# Mutating a minibinder against UPF0102 protein KJ781_00470

The target was UPF0102 protein KJ781_00470, from the Patescibacteria group.

Target sequence: MTPKDPRRRFGNRGEDLAAVFFMSKGFRIVARNWSCRAGEIDLICERDGVTRFVEVKTRRTTAYGNPEEAVTPAKLRHLGRAVESYLRAVSASPVRYQIDVLGILTVPGKQPEFHHVENVGT

Starting binder sequence: MVSEERKEELRQILESAARFALKQAKNEEKKKDFEEILKEIEEMKEEEDEEELYEKLAEFIRKYLQ

Predicted starting complex, target first:
């Protein structure tokens, strides 16, 4: 356990739910909460030779719309810079990849809902 | 861009993830961990379910990332 590392989340249900959602779909998890000076990538996973860089948004209510709708162009630009940093760090080029958003609705007493938006930013 | 919306039981999602992890496990310790977690999930009663499932989710992720 590394309790003084703010980039790691223990008991973060949204992040854990995102990981198991993708694993249940056959994705292997490459990394979580990968970060650099340019930004942070919530989840990195891979299936069939395509890497998915995933922005995860979680809400506990429907009062403010679907969680994935909170992802802005500015956030996508920050994510894109973090993705560039990641790709240089792993020396993987060319890498087939896409950027996805996963909205997760966790209304208490109900099953979670997953809203997967594939290939945003193209 | 394609949006996918799914309403799935958390138990089913966790079971599927655990089975996937078990198939991918590269050492016997992880295989044993995932087998134990999967068995515990399958033995849970629906009445005990929400917080206990989230606790098992956290345990599963912790062991997967080790």

All structures and binding effects described here were inferred by computation, not observed in experiments.

## E9->F

Binder E9, in helix 1, rested against target Q111. In the predictions, E9->F seemed strongly unfavorable to binding. No reliable complex emerged, so contacts could not explain the loss. The rigid ring may have been hard to accommodate with the rest of this interface unchanged.

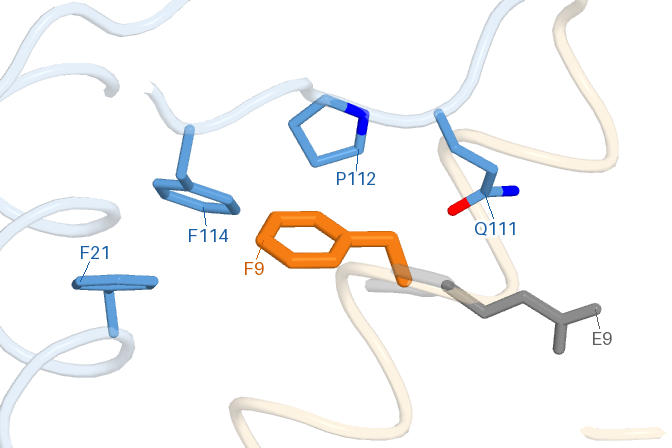
E9->F overlaid on the earlier pose near target F21, Q111, P112 and F114, with the old side chain gray, the new one orange and target residues blue. The close-ups each come from a single predicted structure, whose polar contacts are dashed; the discussion ignores those that don't recur across predictions.

## A21->M

Binder A21, in helix 1, only grazed target M23. The computed verdict on A21->M was a large setback. The binder could no longer be placed with confidence. A longer side chain might have reached M23, but perhaps there was little room for it.

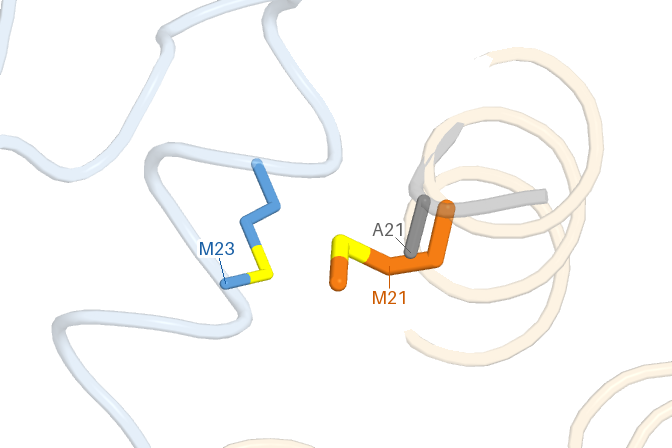
A21->M beside target M23.

## E5->D + R6->S + A17->E

In binder helix 1, E5 touched target H115 and sat near the like-charged E113. Binder R6, near target K25, shared a backbone hydrogen bond with F114, while binder A17 lay against target V20 and M23. Our calculations indicated that these mutations strongly disfavored complex formation. The pose became uncertain. Burying glutamate against nonpolar side chains was a plausible cost, though it was not tested alone.

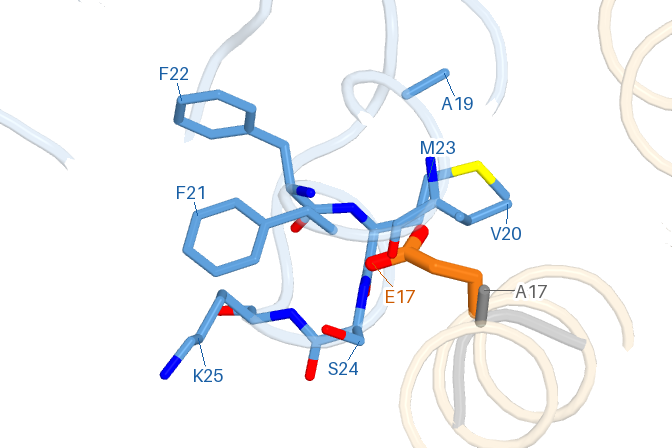
A17->E overlaid on the earlier pose, with target A19 through K25.

## V2->Y + F20->I + E51->Q

Binder V2 brushed target V117, binder F20 covered target M23, G26, F27 and R28, and binder E51, in helix 3, formed a salt bridge with target R13. Under these mutations, the interface was predicted to become much weaker. No dependable pose remained. Losing the broad ring or the charge pair could each have mattered.

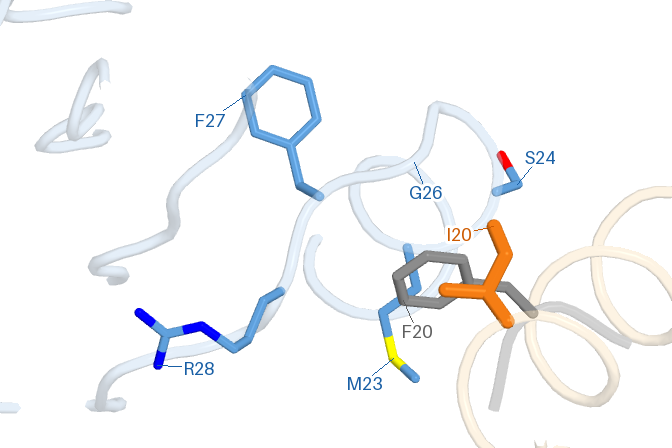
F20->I near target M23, S24, G26, F27 and R28.

## M1->Y + V2->L + I61->Y

Binder M1 touched target V117 and V120, and binder V2 just reached V117. In helix 3, binder I61 sat against target D16 and V20. With these mutations in place, predicted binding was far weaker than for the best design so far. The complex was poorly defined. Tyrosine at 61 may have crowded the target helix, but the terminal mutations could also have contributed.

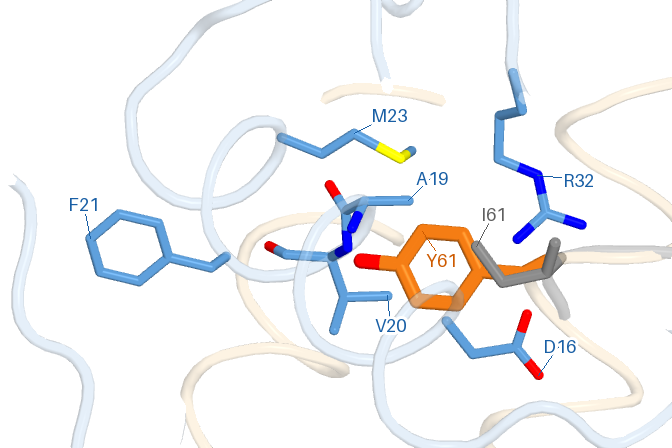
I61->Y overlaid on the earlier pose, with target D16, A19, V20, F21, M23 and R32.

## L10->T + E50->L + L57->R

Binder L10 touched target P112 and made a backbone hydrogen bond to Q111. Binder E50 skimmed target P108 and G109, and binder L57 nestled against target D16, L17 and V20. This combination seemed to diminish predicted affinity sharply. No trustworthy arrangement was found. Although arginine could in principle pair with target D16, it may have brought charge onto a largely nonpolar patch.

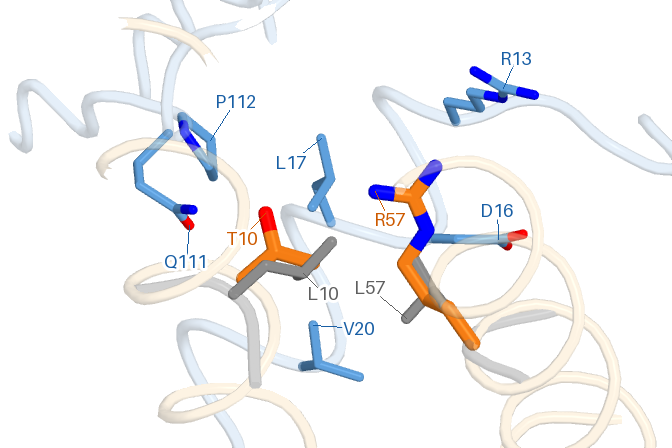
L57->R and L10->T overlaid on the earlier pose, with target R13, D16, L17, V20, Q111 and P112.

## F20->V + E51->N + Y54->Q

Binder F20 spanned target M23 and G26 through R28, while binder E51 paired with target R13 and binder Y54 leaned on R13 and L17. In the best design so far, these mutations appeared highly unfavorable to modelled binding.

The pose shifted. Binder V20 kept only target M23, N51 found no steady partner, and Q54 hydrogen-bonded to target Q111. Binder E9 and L10 lost their contacts with Q111, and binder A17 left target V20. The new hydrogen bond probably could not repay the lost packing and salt bridge.

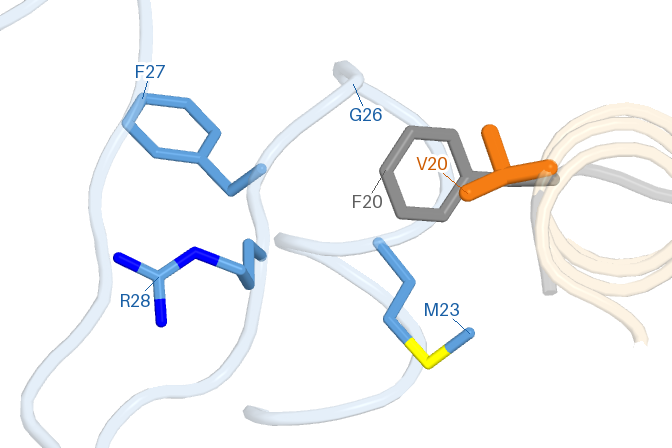
F20->V beside target M23, G26, F27 and R28.

## A17->P

The methyl group of binder A17 sat against target V20 and M23. A17->P amounted to a major predicted setback. No convincing complex formed in the model. Proline lacks the amide hydrogen that a helix needs, so it probably distorted helix 1 at a point of close contact.

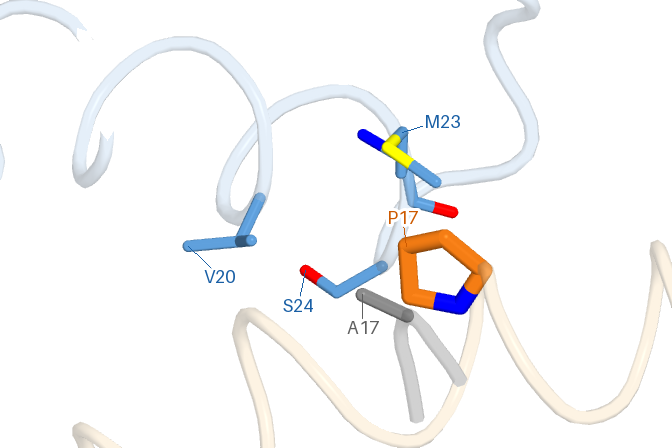
A17->P overlaid on the earlier pose, with target V20, M23 and S24.

## M1->P + E50->Q + I61->Q

Binder M1 contacted target V117 and V120, binder E50 lightly touched target P108 and G109, and binder I61 met target D16 and V20. Calculations indicated that this set strongly disfavored the complex. The binder's placement was unresolved. A polar amide at 61 may have suited target V20 poorly, although no single mutation could be blamed.

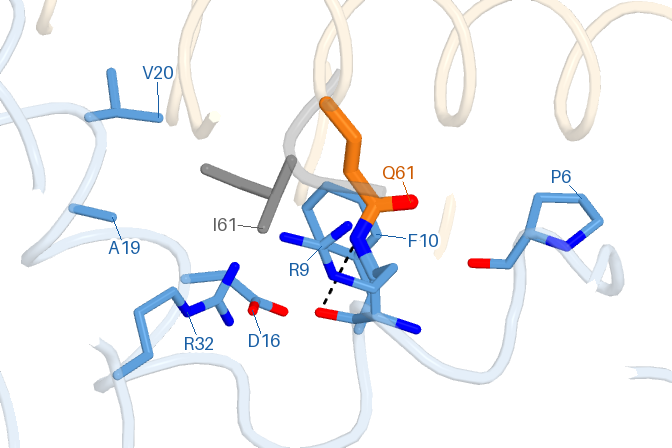
I61->Q with target P6, R9, F10, D16, A19, V20 and R32.

## E9->G

This variant removed the side chain of binder E9, which had rested on target Q111. Under E9->G, the modelled interface became stronger, and this variant became the best design so far.

Glycine hardly reached Q111. The gains lay elsewhere: binder S3 made backbone hydrogen bonds with target H116, hydrogen-bonded to the backbone of E118 and lay against that residue. Glycine usually destabilizes helices, but here the extra room or flexibility may have let the binder's N-terminus settle onto the target.

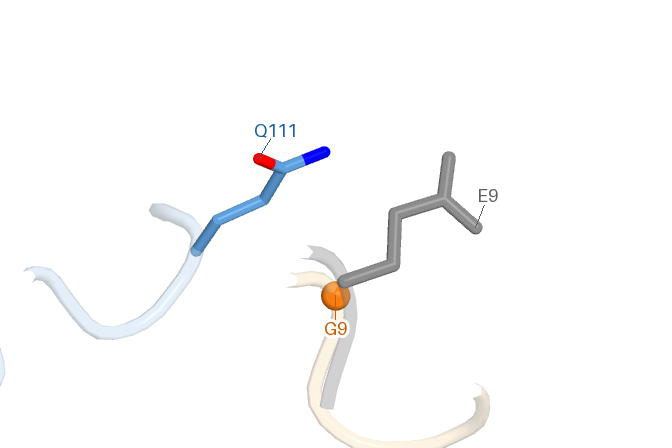
E9->G beside target Q111.

## R6->F + G9->N + L57->W

Binder R6 shared a backbone hydrogen bond with target F114, binder G9 grazed target Q111, and binder L57 contacted target D16, L17 and V20. With these mutations, binding was predicted to be much weaker than for the best design so far.

Binder F6 lay along target K110, Q111 and P112, N9 touched P112, and W57 kept leucine's partners. The pose moved, bringing binder L14 onto target V20 and binder A17 onto target S24, but the contacts of binder S3 vanished. The added bulk may have displaced the binder, and new contacts did not ensure a better fit.

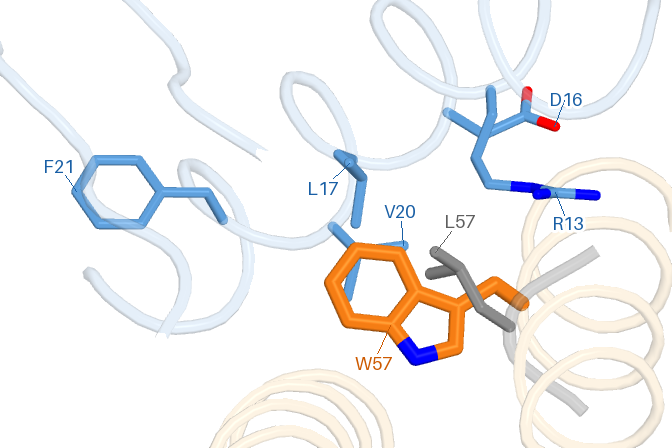
L57->W with target R13, D16, L17, V20 and F21.

## L14->E + E50->A + F60->E

Binder L14 and E50 made only glancing contact with target V20 and G109, respectively, whereas binder F60 pressed against target V20 and M23. Together, the mutations seemed to reduce computed affinity greatly. No credible pose was obtained. Glutamates at 14 and 60 would have put charge beside a hydrophobic surface, a likely penalty.

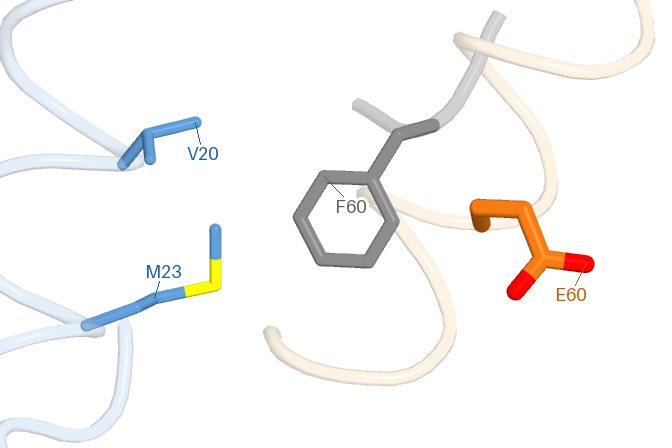
F60->E beside target V20 and M23.

## G9->F + I13->L + F20->N

In helix 1, binder G9 brushed target Q111, binder I13 contacted target V20, F21 and F114, and binder F20 covered target M23 and G26 through R28. This combination appeared favorable to predicted binding, and it became the best design so far.

In a shifted pose, binder F9 lay against target Q111, P112 and F114, L13 retained target V20 and F114, and N20 hydrogen-bonded to the backbone of target M23 and S24. Binder R6 gained a hydrogen bond to the backbone of target K110, and binder A17 reached target S24, while the contacts of binder S3 were lost.

Asparagine is well suited to meeting exposed backbone groups at the end of a helix, as it did here. Notably, F9 had fared badly in the starting design. That earlier variant differed from this one only at binder positions 13 and 20, so one or both of those mutations probably allowed a pose that accommodated the ring.

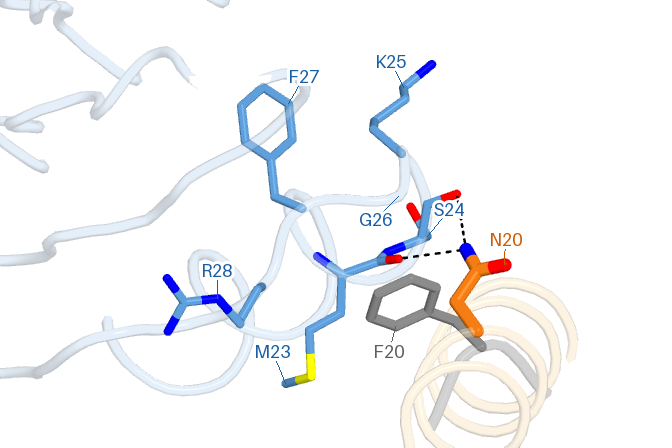
F20->N with target M23 through R28.

## N20->A + E51->Q + I61->M

Binder N20 hydrogen-bonded to the backbone of target M23 and S24, binder E51 paired with target R13, and binder I61 touched target D16, A19 and V20. The predicted result was a setback.

Binder A20 scarcely touched M23, and Q51 made a hydrogen bond to R13 in place of the salt bridge. Binder M61 reached target D16, A19, M23 and R32 but left V20. Binder S16 and A17 lost their packing on target S24, as did binder L65 on target I29. Weaker polar anchoring may have outweighed methionine's longer reach.

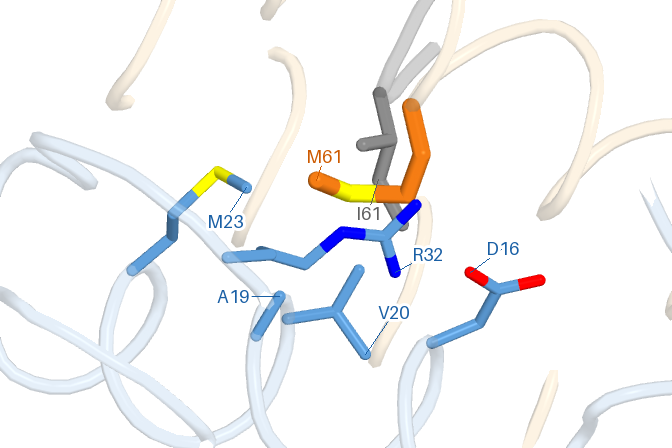
I61->M with target D16, A19, V20, M23 and R32.

## A17->Y

Binder A17 now fitted against target V20, M23 and S24. Our calculations indicated that A17->Y heavily disfavored complex formation. The model could not settle on a pose. The helices probably approached too closely here to admit an aromatic ring.

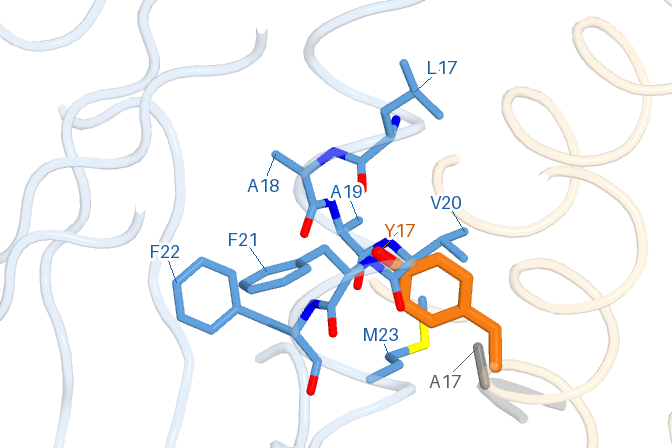
A17->Y overlaid on the earlier pose, with target L17 through M23.

## R6->T

Binder R6 hydrogen-bonded to the backbone of target K110 and rested on P112. Under R6->T, the predicted interface became neither stronger nor weaker, and the best design so far kept R6.

Binder T6 touched target Q111 and hydrogen-bonded to its backbone. Binder L10 gained packing on target P112, while binder I61 lost target D16. One loop contact apparently substituted for another, suggesting that arginine's charge was not essential.

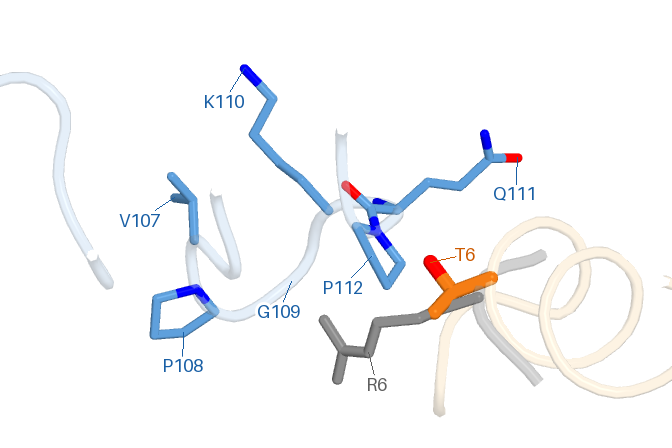
R6->T with the target loop from V107 through P112.

## L13->Q + N20->R + Y54->R

Binder L13 contacted target V20 and F114, binder N20 bonded to the backbone of target M23 and S24, and binder Y54 lay on target R13 and L17. With these mutations, expected binding fell far below that of the best design so far. No well-defined complex remained. Possible causes included polarity at a hydrophobic contact, loss of asparagine's short hydrogen-bonding side chain, and repulsion between binder R54 and target R13.

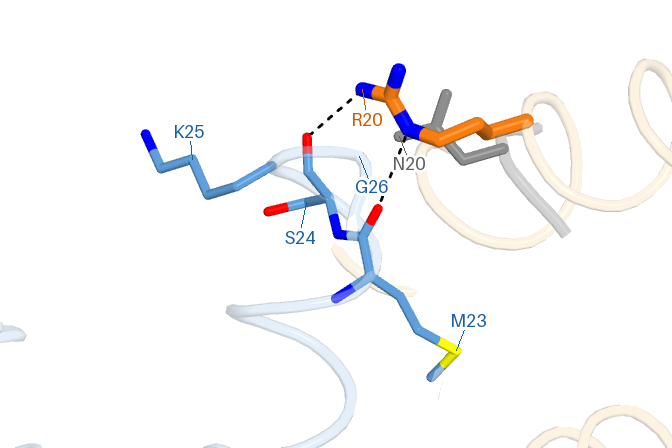
N20->R with target M23, S24, K25 and G26.

## L10->I + A17->V + F60->Q

Binder L10 lightly touched target L17 and P112, binder A17 met target V20, M23 and S24, and binder F60 covered target V20 and M23. These mutations seemed to lower predicted affinity severely. The pose could not be trusted. Valine's branching may have crowded position 17, while glutamine gave up the nonpolar face at 60.

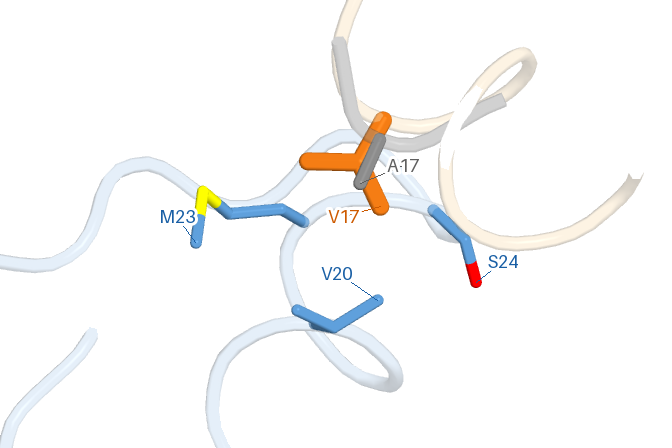
A17->V overlaid on the earlier pose, with target V20, M23 and S24.

## A17->V + F60->W + Y64->M

Binder A17 and F60 both contacted target V20 and M23, with A17 also reaching S24. Binder Y64 touched target M23 and I29 and hydrogen-bonded to the I29 backbone. In the model, the combination appeared very unfavorable to binding. Again the binder had no reliable placement. Valine and tryptophan may have overfilled the patch, and methionine lacked tyrosine's hydrogen-bonding hydroxyl.

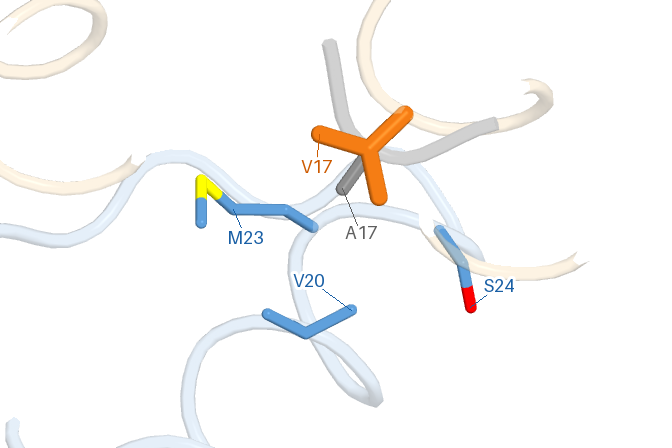
A17->V beside target V20, M23 and S24.

## The best design and what the target wanted

The best design overall carried E9->F + I13->L + F20->N relative to the start, and its interface was predicted with confidence.

Final binder sequence: MVSEERKEFLRQLLESAARNALKQAKNEEKKKDFEEILKEIEEMKEEEDEEELYEKLAEFIRKYLQ

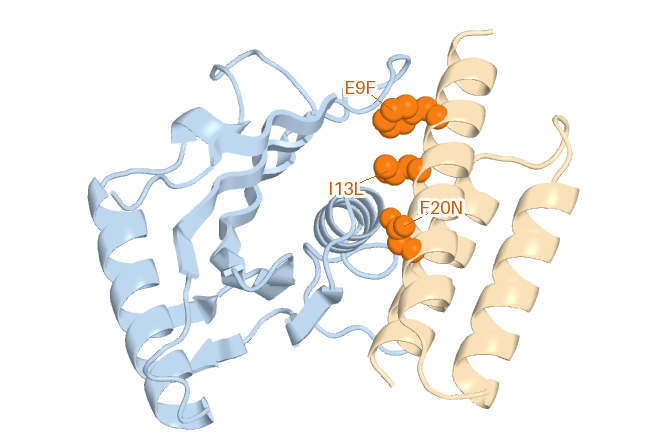
The final complex, with the target pale blue, the binder pale orange and side chains that differ from the start as orange spheres.

The predictions favored nonpolar coverage of target V20 and M23, supplied by binder L13, A17, L57, F60 and I61. Alanine suited binder position 17 best: proline and tyrosine each fared badly alone, as did combinations containing valine or glutamate. Binder position 21 likewise did better with alanine than with methionine.

Around that center, the favored design used binder N20 to hydrogen-bond to the backbone of target M23 and S24, E51 to pair with target R13, Y54 to cover target R13 and L17, and Y64 to reach the backbone of target I29. These residues were replaced only in combinations, so their individual worth remained uncertain. At the target's K110 to P112 loop, arginine and threonine served about equally at binder position 6. Binder position 9 depended on context: glycine helped the starting design, whereas phenylalanine worked only alongside L13 and N20.

Overall, the predictions argued against charged or polar side chains on the hydrophobic center, extra bulk where the helices met, and proline within the contacting helix.